User: The target is the phage XkdN-like protein, possibly just one domain of it: MNMVDRLLKADVVNKLAERPEKKVKMERLSKLFGFDFIITLRAIDPERYADIQKMAVDFTNGSADNIDIYQMQTQTLLAGIADPDLKNKDLLEKFGAVLPGDIIRKLFLAGEIADLTAQITELNGYTTQEKADKAVKN
The starting design is a minibinder: SDEMKKAIQEIAKDALNQFGLKLLSLEFDEDGKVVVVVKDEDGNEVKVSMKVEPEVAKNPEDFYKVMKGVQPVLANIVKEVKEKKN
Where do they meet?

Model: The site includes a target strand around D65 and I67, helical residues such as I69, M72, D115 and E122, and a loop around Y126. The binder pairs its third strand with the target's strand and lays its third helix alongside. Every structure and outcome here is computed, and none comes from measurement.

User: What do V48->Q and E53->T do to the starting design?

Model: Predicted binding is sharply reduced, and the model cannot place the binder reliably. Binder V48 rests against target D65 and I67, while loop residue E53 forms a salt bridge with target R105. Losing either the nonpolar contact or the charge could be responsible.

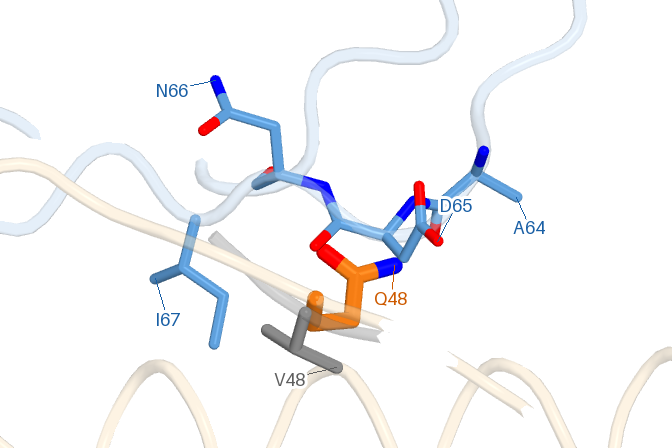
V48->Q overlaid on the earlier pose near target D65 and I67, with the old side chain gray, the new one orange and target residues blue. In every panel, a dashed line is a polar contact in that particular model; the discussion ignores those that don't recur across predictions.

User: What about K65->W and V70->Q, in the third helix?

Model: The variant ranks far lower, with no dependable pose. Tryptophan cannot keep binder K65's salt bridge to target D115, and glutamine puts a polar group near target I67, I69 and M72.

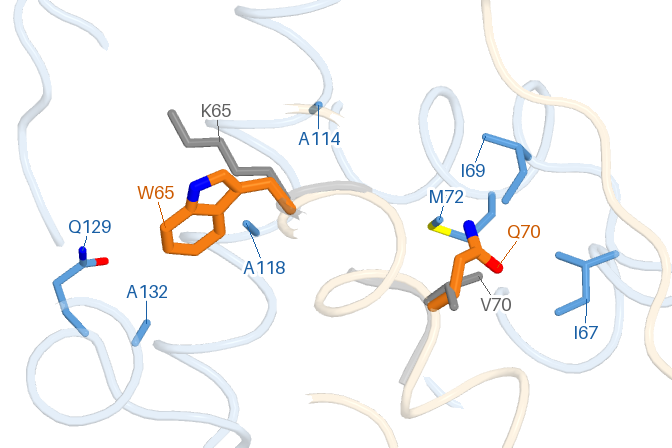
K65->W and V70->Q on the earlier pose, near target I69, M72 and A114.

User: And K47->E with V52->A?

Model: This is a poorer predicted binder. Strand residue 47 loses a faint contact with target D65, which glutamate may repel. Loop residue 52 grazes target I69 both before and after.

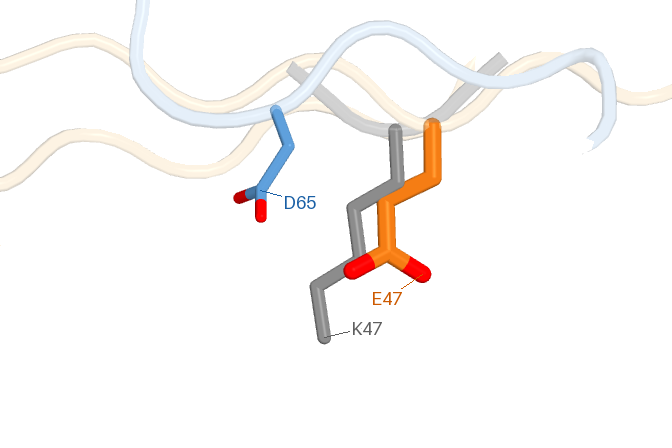
K47->E beside target D65.

User: How do F19->S and V70->S fare?

Model: Predicted binding is essentially unchanged, so the start remains the current lead. The first helix loses F19's contact with target Y126, but binder Q71 picks it up, perhaps compensating. Position 70 still only brushes the target.

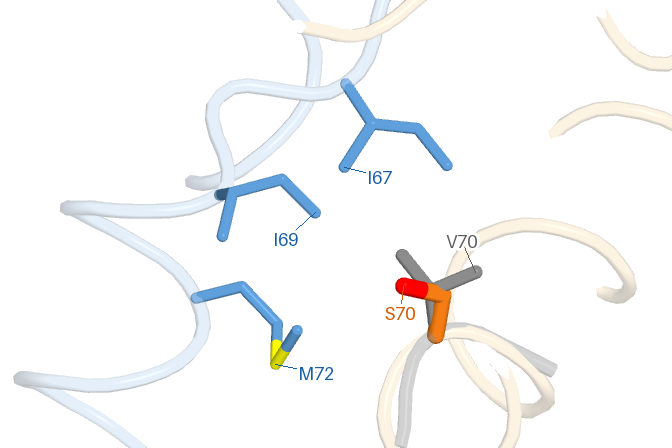
V70->S near target I67, I69 and M72.

User: What happens with E55->Q and I77->V?

Model: The design ranks about level, and neither replacement is kept. Position 55, in the second helix, loses a slight contact with target A110. In the third helix, the shorter valine keeps target V57 but lets go of I67.

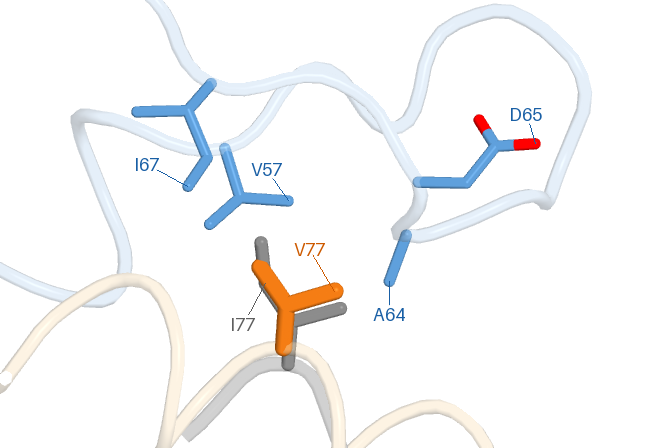
I77->V near target V57 and I67.

User: And G69->L with P72->Q, both in the third helix?

Model: The predicted effect is strongly negative, leaving the pose uncertain. Binder P72 nestles among target Y49, Q53, T121 and Y126, where a longer polar side chain may fit badly. Leucine's share of the loss cannot be separated.

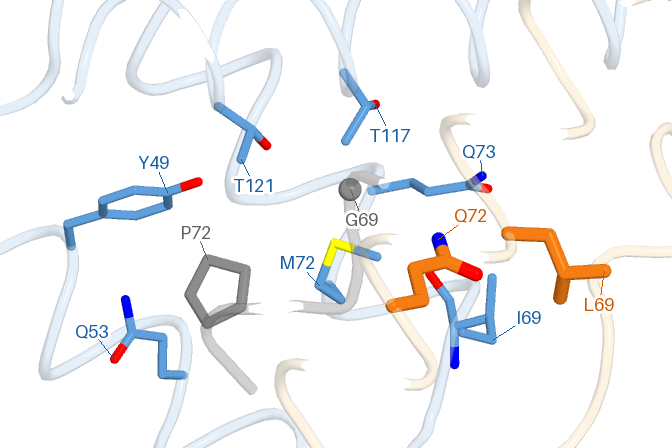
G69->L and P72->Q on the earlier pose, near target Q53, M72 and T121.

User: What about K39->E and G69->M?

Model: Predicted binding is improved, and this becomes the current lead. Glycine hardly reaches the target, whereas methionine lies against target I69, M72, Q73 and T117. Binder V52, E53 and V73 also gain contacts, though P72 loses target T121. A flexible nonpolar chain filling spare room is the likely explanation, since position 39, in the second strand, stays off the interface. Still, the replacements come together.

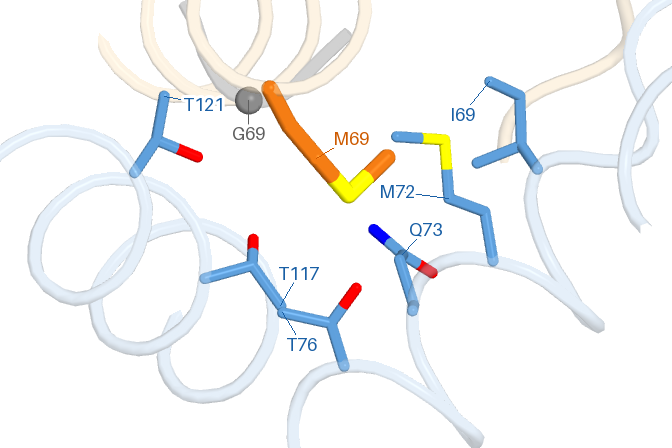
G69->M among target I69, M72, Q73 and T117.

User: From there, what do K65->E and M69->Q do?

Model: The design is much less likely to bind, by the model, and has no settled pose. Glutamate puts a like charge where lysine pairs with target D115, and glutamine is polar where methionine meets target I69 and M72.

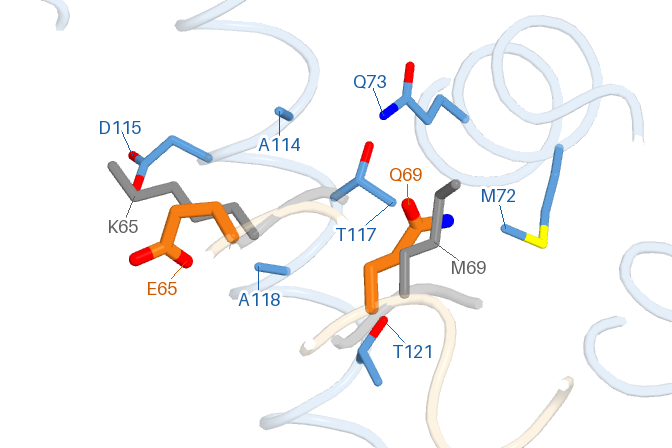
K65->E and M69->Q near target M72, Q73 and D115.

User: And M50->S with M69->V?

Model: It ranks far lower, with no trustworthy placement. Strand residue M50 covers target I67 and I69, and both replacements shorten a methionine, probably leaving nonpolar surface unfilled.

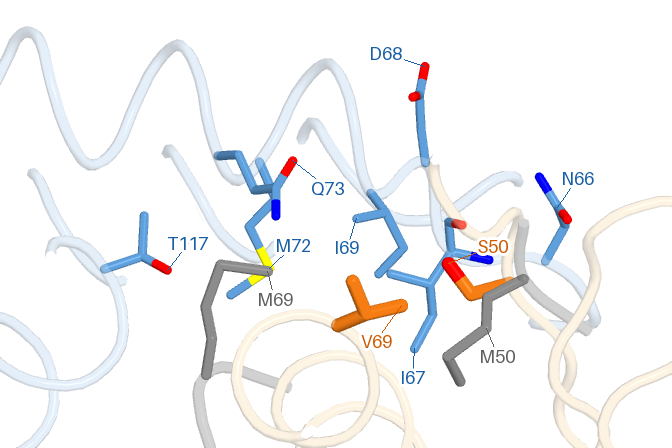
M50->S and M69->V on the earlier pose, near target I67, I69 and M72.

User: How do K68->N and V70->L turn out?

Model: They make a much poorer predicted binder. Asparagine loses the third helix's salt bridge to target E122. Leucine gains contact with target I69 and M72, but the strand pairing shifts and binder V73 and I77 leave target I67, suggesting that the added bulk may disturb the fit.

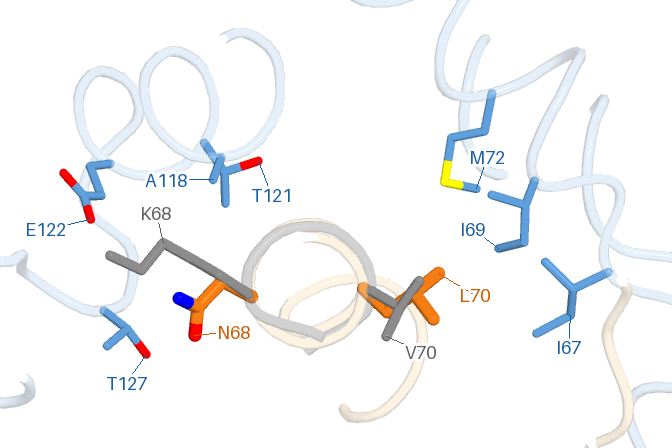
K68->N and V70->L near target I69, M72 and E122.

User: What about E55->K and E80->Q?

Model: Predicted binding is greatly reduced. Binder positions 55 and 53 both lose target A110, possibly because lysine is unwelcome near the positive target R105. Position 80, late in the third helix, is marginal before and after.

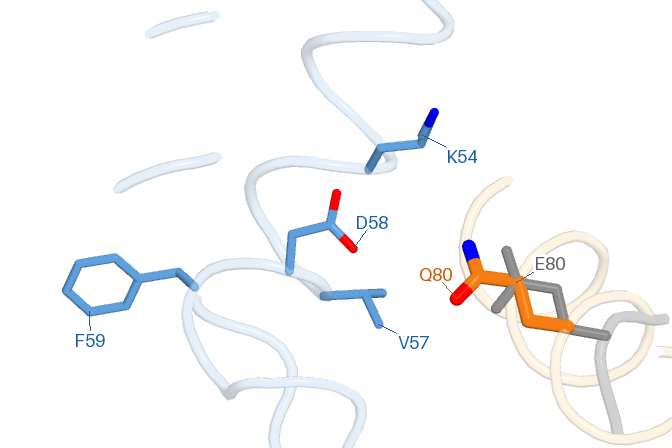
E80->Q near target V57 and F59.

User: And K51->T with P72->K?

Model: The variant ranks far lower and cannot be placed with confidence. Strand residue K51 only skims target I67 and I69. Lysine at 72 puts a long, charged chain where compact proline meets target Y126, a plausible mismatch.

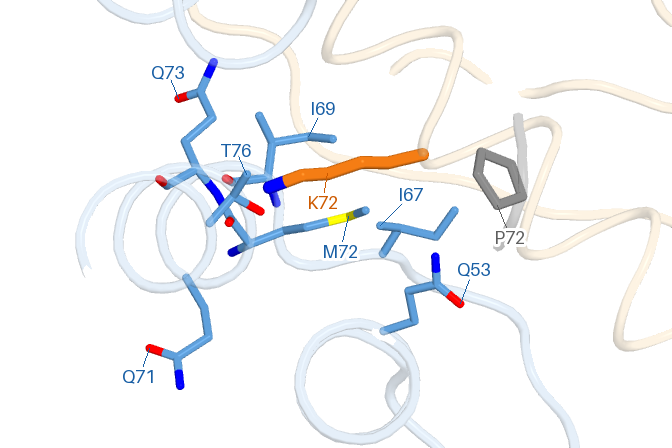
P72->K on the earlier pose, with target Q53, M72 and Q73.

User: What if K51->T comes with M50->V?

Model: The predicted effect is strongly negative. Valine retains target I67 and I69, and threonine adds hydrogen bonds to the target strand. However, binder E53 loses target A110 and K68 loses A118. Tighter strand pairing may come at the expense of the helical contacts.

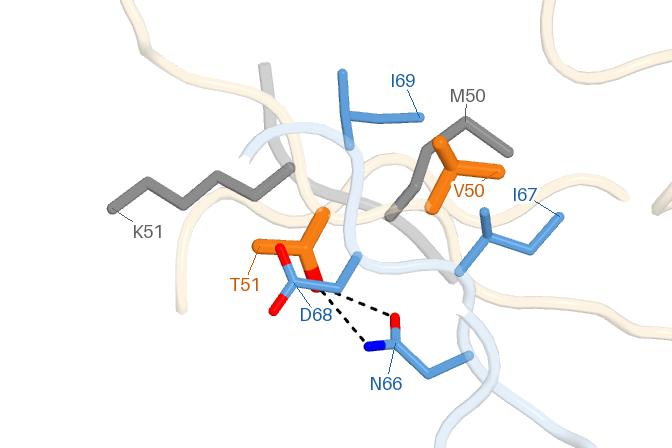
M50->V and K51->T along target N66, I67 and I69.

User: How about V37->A and E61->A?

Model: This ranks higher and becomes the current lead. Neither position, in the second strand and third helix respectively, holds a contact with the target. Binder V48 gains target A64 and D65 while I77 loses I67, so any benefit seems indirect.

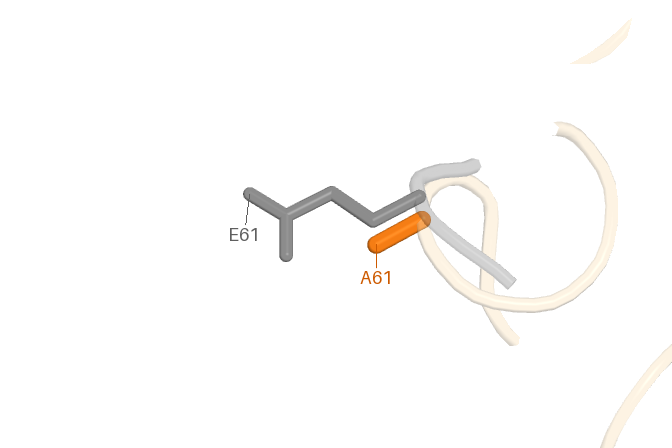
E61->A, with no target residue close enough to draw.

User: What do E53->M and D62->K do?

Model: By the model, binding becomes far less likely, and the pose is unresolved. Methionine cannot form the salt bridge to target R105. Position 62, in the third helix, reverses its charge near target G111 and A114, which may also contribute.

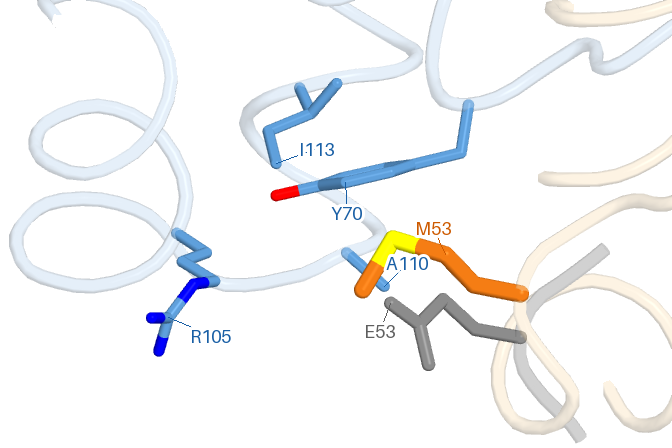
E53->M near target R105 and A110.

User: And I11->V with V78->L?

Model: The result is a better predicted binder, now the current lead. These residues of the first and third helices make no lasting contact with the target, so the contacts do not explain the gain.

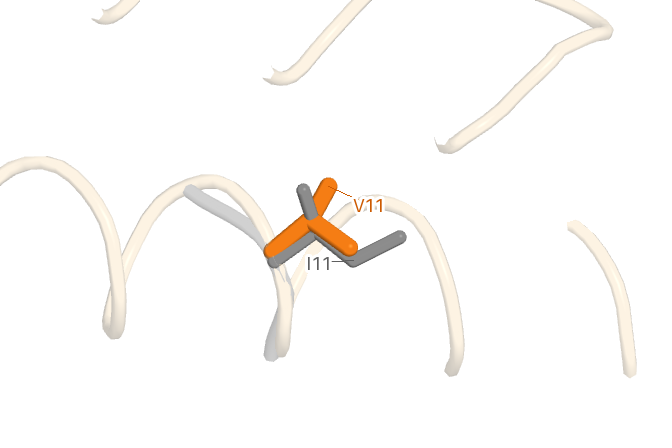
I11->V, with no target residue close enough to draw.

User: What about L74->H and I77->L?

Model: Predicted binding is reduced. The more polar histidine gives up target I67, and position 77 keeps target A64 but loses V57. The pose and strand pairing shift, perhaps because this part of the third helix is less well anchored.

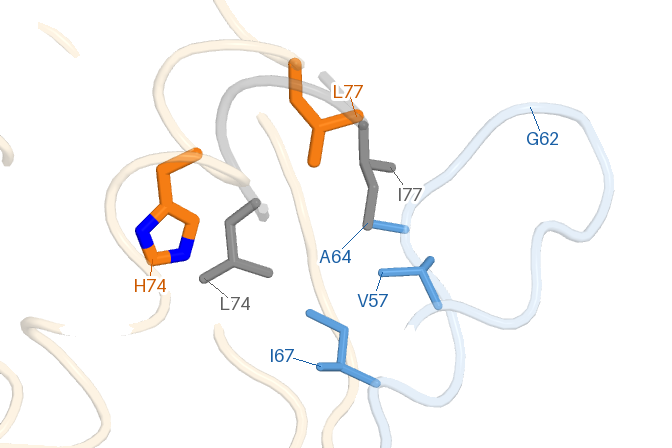
L74->H and I77->L near target V57, A64 and I67.

User: Which design comes out best?

Model: The one carrying I11->V, V37->A, K39->E, E61->A, G69->M and V78->L ranks far higher than the start, with a confidently predicted interface: SDEMKKAIQEVAKDALNQFGLKLLSLEFDEDGKVVVAVEDEDGNEVKVSMKVEPEVAKNPADFYKVMKMVQPVLANILKEVKEKKN

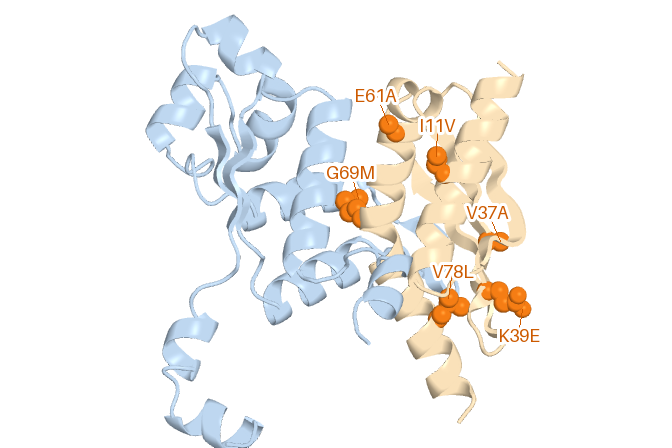
The final complex, with the target pale blue, the binder pale orange and side chains that differ from the start as orange spheres.

User: What does this target want from a binder?

Model: The predictions favor a nonpolar center with complementary charges around it, though every step pairs two replacements, so individual roles are inferred. Binder S49 pairs through its backbone with target D65 and I67. V48, M50, V66, V73 and L74 cover target I67 or I69, with I77 against V57. Methionine suits position 69, reaching target M72, Q73 and T117, and compact proline suits 72, beside target Y126.

Around that center, the predictions favor glutamate at binder 53 for target R105, and lysines at 65 and 68 for target D115 and E122. They argue against removing those charges, putting polar residues at binder 48, 50, 69 or 74, enlarging 70 or 72, or adding strand hydrogen bonds at the cost of contacts with the target's helices.